A helical minibinder against phosphoribosyl-AMP cyclohydrolase

The target was a bacterial phosphoribosyl-AMP cyclohydrolase: MSDAANDTKVRFDPERLTFNEAGLVPAIAQDAETSEVLMLAWMNAESIARTLRTGRVTYWSRSRQAFWVKGETSGHVQELVDLRIDCDRDCLLVLLRQTGPACHTGRRSCFYTGVRDGHEQELMTPQD

The starting design was a minibinder of 73 residues: NMKIKIAKILKKILAKIMDKLMARSQKLEQKISKLKKGSKDYKKYMKKYKKNVKIHLTLFKIWMDIRAWLASQ

Predicted complex (target, then binder):
């Protein structure tokens, strides 16, 4: 039985994404197992290629103007599970396996502050 | 079959070349990080870095195509 549908797949080309004027797209980091959104960071075409080649999520740091392999120093690495492109091709969803906390504050997620009833509320504390 | 064997060999060769390009890019990044932005040396090494990245992205697209073709076999 032939699987002819696979012969027409569109090839991925990171340069066909809609980058901003700085050559960047936002990347939403999500835990592939729990679906928790962990952080938002930025990628250029080279950081995407490095991520796909190595399986280790690599961002571009705007403040340092340098590539950033997540967790390379801390050990809190992000292992790529799946990479998805939004409908406008100007945002990436990075499904990943997160070792330890994702946030530099030691918290599981960088989205640890809620806005509720007119107040800011801390939703989680740093992990050990 | 011979087409699959050739594709696997080519994929391995491309991967080794890309590993070298990524290592060279990392060394260039380290050198650039120590240079004054806008200096002659900064511009010189940034040009080398951008060329190296462009070559890597070109090979990456070819590597991705081979990987996709192999997965469909």
């Amino acid at each position: 039985m032939s699987d002819a549908a696979n012969d027409t797949k569109v090839r991925f080309d990171p340069e066909r994404l809609t980058f901003n004027e700085a050559g960047l797209v936002p990347a939403i980091a999500q835990d592939a197992e729990t679906s928790e959104v962990l952080m938002l960071a930025w990628m250029n075409a080279e950081s995407i290629a490095r991520t796909l080649r190595t399986g280790r999520v690599t961002y571009w740091s705007r403040s340092r103007q340098a590539f950033w392999v997540k967790g390379e120093t801390s050990g809190h690495v992000q292992e790529l599970v799946d990479l998805r492109i939004d409908c406008d091709r100007d945002c990436l969803l990075v499904l990943l396996r997160q070792t330890g906390p994702a946030c530099h504050t030691g918290r599981r997620s960088c989205f640890y502050t809620g806005v509720r009833d007119g107040h800011e509320q801390e939703l989680m504390t740093p992990q050990d | 079959n011979m087409k699959i064997k050739i594709a696997k060999i080519l994929k391995k060769i491309l991967a080794k070349i890309m590993d070298k390009l990524m290592a060279r890019s990392q060394k260039l990044e380290q050198k650039i990080s120590k240079l004054k932005k806008g200096s002659k040396d900064y511009k010189k090494y940034m040009k080398k870095y951008k060329k190296n990245v462009k070559i890597h992205l070109t090979l990456f697209k070819i590597w991705m195509d081979i990987r996709a073709w192999l997965a469909s076999q």

The site centred on a target helix bearing A45, E46, A49, R50, L52 and R53, beside the stretch from R11 to E15. On the binder's first helix, A15, M18 and D19 met target R53, while M22 and E29 met R50. On its second, H56, L57, F60 and W63 lay along the target helix, and K61 and D65 paired with charges in the neighbouring stretch. Every structure and effect described here was computed by a predictive model, not measured.

The predicted interaction between the target and the D19→Y variant suffered greatly. The aspartate had formed a salt bridge with target R53, and with tyrosine the binder could not be placed reliably. Trading a compact negative charge for a neutral ring was the likely cost. The starting sequence remained the working design.

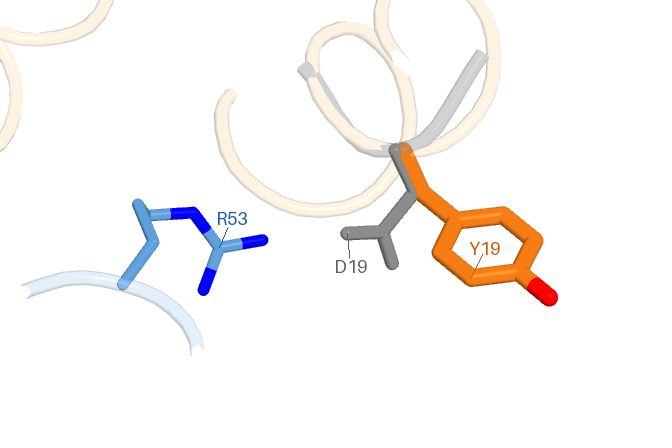
D19→Y laid onto the earlier pose beside target R53, with the old side chain gray, the new one orange and the target's residues blue. Each close-up shows one of several predicted models, with close polar atoms joined by dashes; some don't hold up in repeat predictions, and the text doesn't count them.

With L57→H in place, the target was predicted to be engaged far worse than by the working design. Leucine had rested against target A45, whose methyl group offers a polar ring nothing to hydrogen-bond with. The variant's own contacts were uncertain.

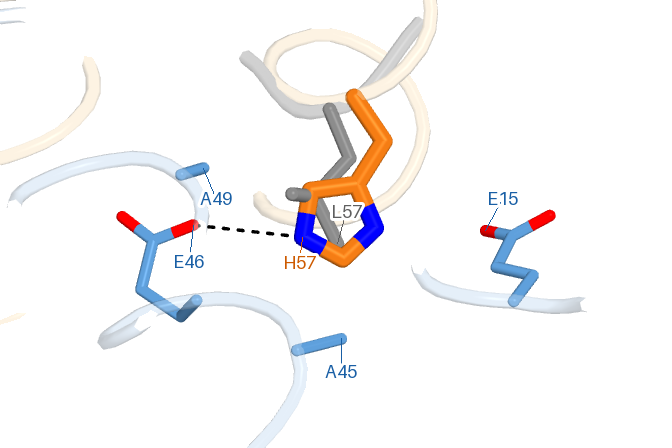
L57→H with target E15, A45, E46 and A49.

Grafting D19→H onto the working design loosened its modelled grip, and no dependable pose emerged. Histidine can form hydrogen bonds but is mostly neutral, so it presumably could not replace the charge pairing with target R53.

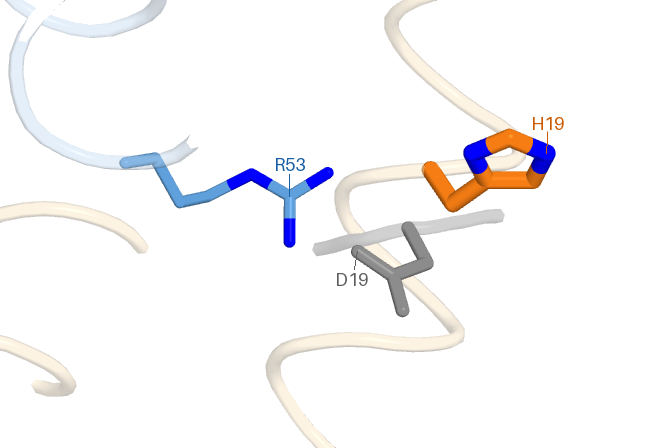
D19→H beside target R53.

The computed interaction suffered heavily in the L57→A variant, whose position on the target was unresolved. Alanine kept the site nonpolar but was probably too short to reach target A45 as leucine had.

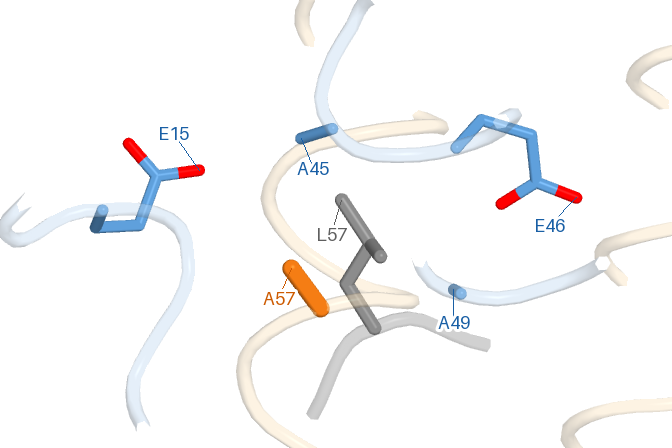
L57→A near target E15, A45, E46 and A49.

With L57→Q, predicted engagement was worse than with the working design. Glutamine has roughly the bulk of leucine but ends in an amide, which would be costly to strip of water against target A45. No trustworthy pose was available to confirm this.

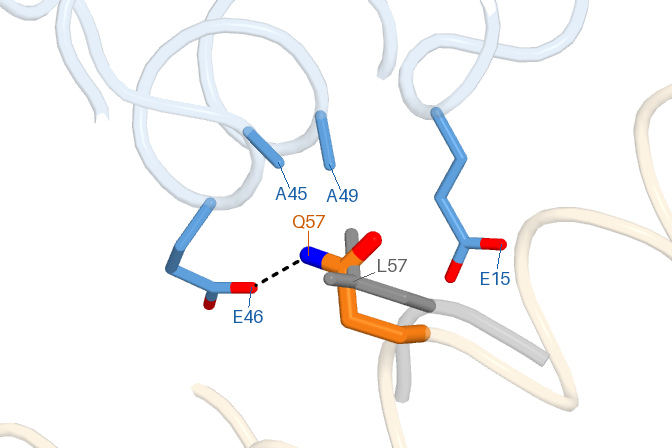
L57→Q alongside target E15, A45, E46 and A49.

Introducing L57→N greatly loosened the expected grip and left the binder's placement in doubt. Asparagine branches at the same point as leucine, which suggested that a similar shape without the hydrocarbon surface did not satisfy the patch at target A45.

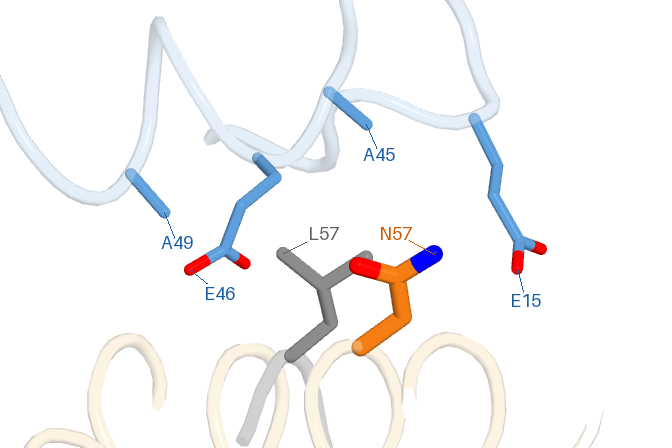
L57→N with target E15, A45, E46 and A49 drawn.

The modelled interaction between the target and the H56→R variant suffered. Histidine had both leaned on target E46 and hydrogen-bonded to it. Arginine might seem a natural partner for glutamate, yet it gave no convincing complex, so the fit of the compact ring may have mattered more than a positive charge.

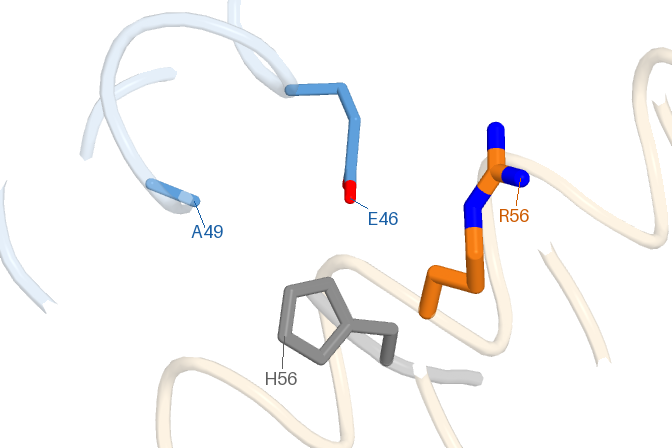
H56→R beside target E46 and A49.

With L57→K in place, the target was engaged less well in the prediction, and the geometry was unclear. The acidic target residues E15 and E46 lay nearby, but any attraction to lysine apparently did not repay the loss of leucine's contact with A45.

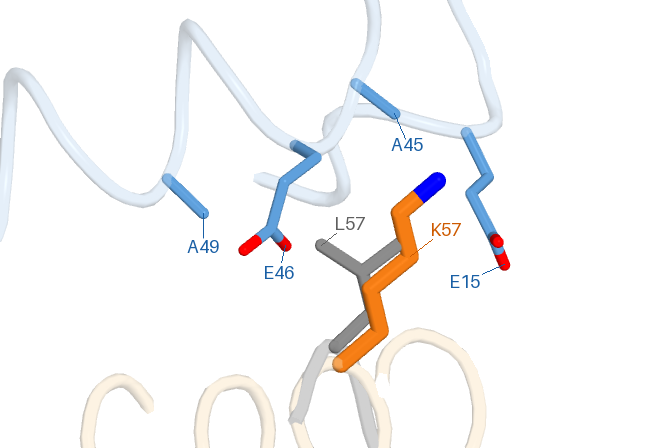
L57→K laid onto the earlier pose, with target E15, A45, E46 and A49.

Grafting L57→R onto the working design sharply weakened its computed hold, leaving no settled arrangement. A broad, strongly hydrated guanidinium group was plausibly a poor replacement for leucine's methyl groups against target A45.

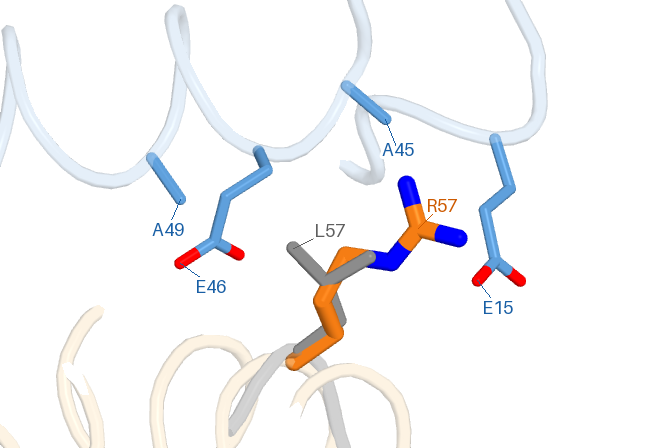
L57→R near target E15, A45, E46 and A49.

The predicted interaction suffered severely in the W63→K variant, which could not be positioned with confidence. Tryptophan had lain against target R53, and an aromatic face is a good partner for arginine. Lysine removed that face and probably brought like charges together.

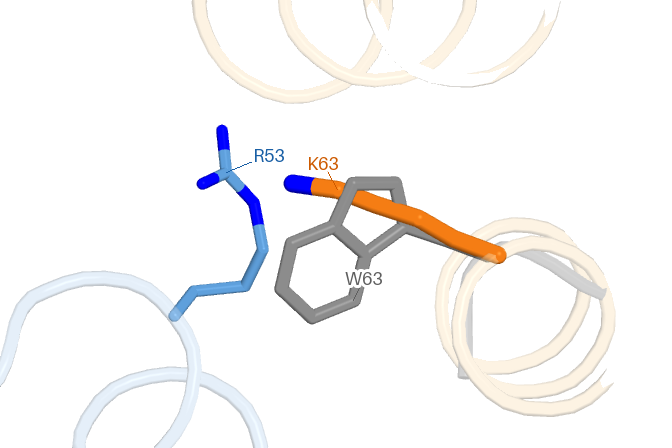
W63→K laid onto the earlier pose beside target R53.

With L57→P, modelled engagement was far poorer and no credible pose remained. Proline lacks the backbone hydrogen that a helix needs, so it may have distorted the binder's second helix as well as disturbing the contact with target A45.

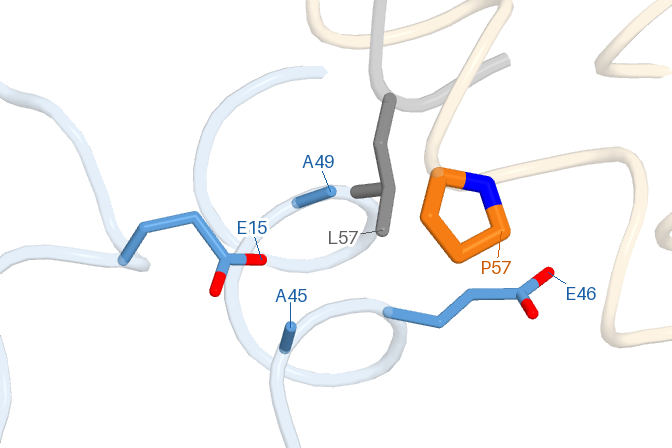
L57→P with target E15, A45, E46 and A49.

Placing D19→W in the working design greatly loosened its predicted grip, and the new contacts could not be read. Although tryptophan can stack on arginine, it failed here like tyrosine and histidine, consistent with a need for a small acid opposite target R53.

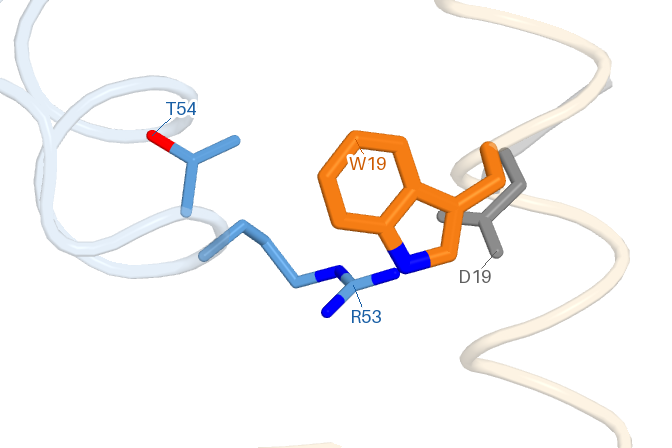
D19→W laid onto the earlier pose, with target R53 and T54.

The computed interaction between the target and the M18→E variant benefited. Methionine had simply rested against target R53. Glutamate kept that contact and added a salt bridge, the likely source of the gain. This variant became the working design.

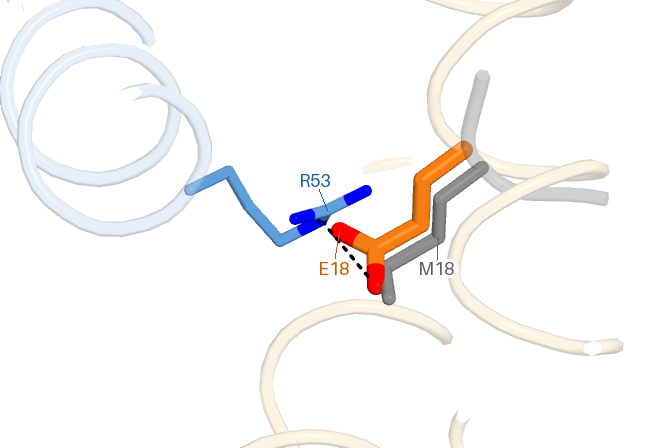
M18→E beside target R53.

With K47→R added, the target was predicted to be engaged about as well as by the working design. Neither side chain at this position in the binder's second helix made lasting contact with the target, and the charge was conserved. The substitution was not kept.

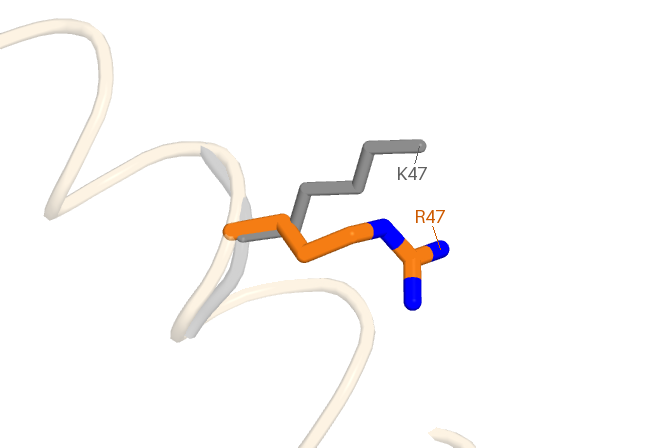
K47→R, with no target residue close enough to be drawn.

Grafting E29→D onto the working design greatly improved its modelled grip. Glutamate had formed a salt bridge with target R50 and touched F67. Aspartate, one methylene shorter, instead lay against target W60 and hydrogen-bonded to Q65, both in strands. Other contacts shifted along the first helix: binder D19 gained a salt bridge with target R50, binder M22 reached target E46, and binder A15 exchanged a backbone hydrogen bond to target R53 for packing against it. The benefit therefore seemed to come from a reseating of the helix as a whole. The substitution was carried forward with M18→E.

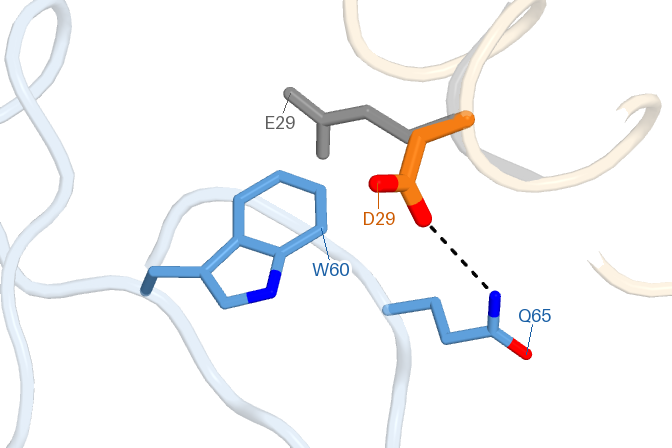
E29→D with target W60 and Q65, the old binder laid onto the new pose.

The expected interaction suffered badly in the A15→K variant, for which no reliable complex was found. Alanine had fitted against target R53, where a long, positive side chain probably brought both crowding and repulsion.

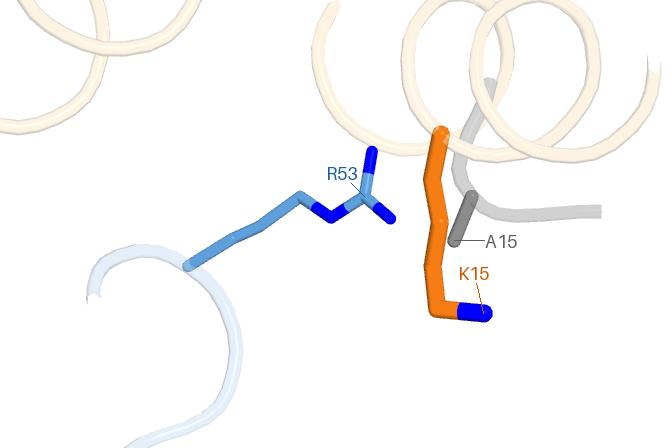
A15→K beside target R53.

With L57→Y in place, predicted engagement was worse than with the working design, in which leucine now touched target E15 as well as A45. Tyrosine contacted target P14, A45 and A49 and hydrogen-bonded to the backbone of A45. However, it gave up E15, and binder K61 no longer packed against target D13. Accommodating the ring may have cost more than its new contacts returned.

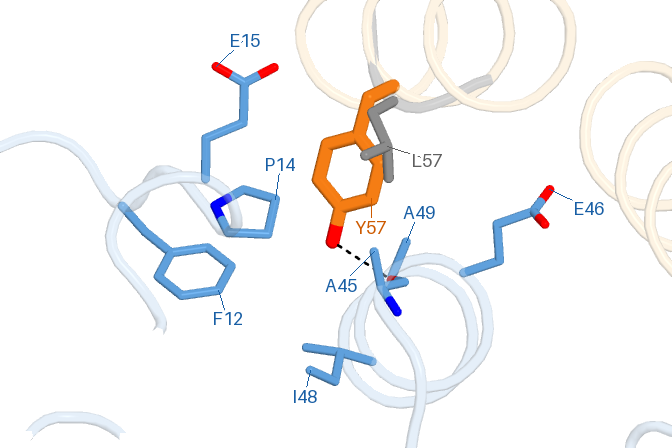
L57→Y among target F12, P14, E15, A45, E46, I48 and A49.

Grafting L57→F onto the working design loosened its computed grip. Phenylalanine spread over target P14, A45, E46 and A49 but left E15. Binder K54 lost its salt bridge with target E15, and binder K61 again lost its packing on target D13. Since the ring did harm with or without a hydroxyl, its bulk was the likelier cause, and leucine was retained.

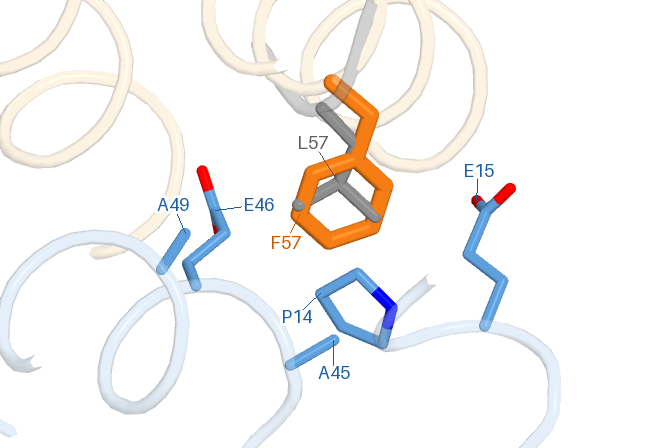
L57→F among target P14, E15, A45, E46 and A49.

The best design carried M18→E/E29→D and was predicted to bind far better than the start, with a confidently modelled interface: NMKIKIAKILKKILAKIEDKLMARSQKLDQKISKLKKGSKDYKKYMKKYKKNVKIHLTLFKIWMDIRAWLASQ

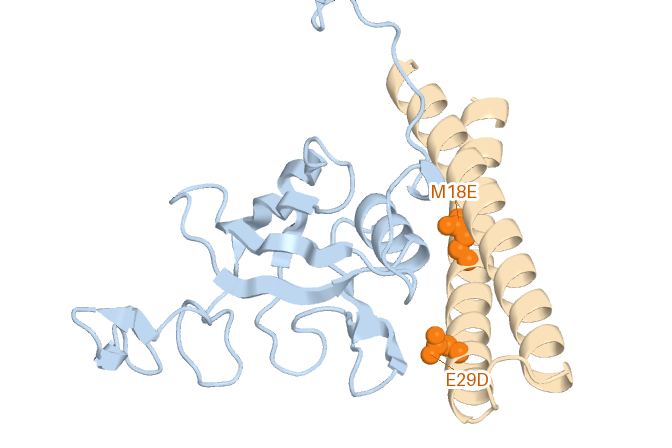
The final complex, with the target pale blue, the binder pale orange and the M18→E/E29→D side chains as orange spheres.

The predictions favored a binder that surrounded target R53 with acids at positions 18 and 19, a small alanine at 15 and a tryptophan at 63, with binder D19 also serving target R50. At position 29 they preferred aspartate to glutamate, in an arrangement where binder Q26, D29, Q30 and S33 met the target's strand residues among W60 and Q65 to F67. On the second helix they favored histidine at 56 against target E46 and a medium-sized aliphatic side chain, leucine, at 57 against A45. Binder F60 covered target P14, A49 and L52, and binder K54, K61 and D65 paired with target E15, D13 and R11 respectively, though these positions were never varied. The changes to avoid, by the same predictions, were lysine beside target R53, rings in place of binder D19, arginine at 56, and small, polar, charged, aromatic or helix-breaking replacements for binder L57.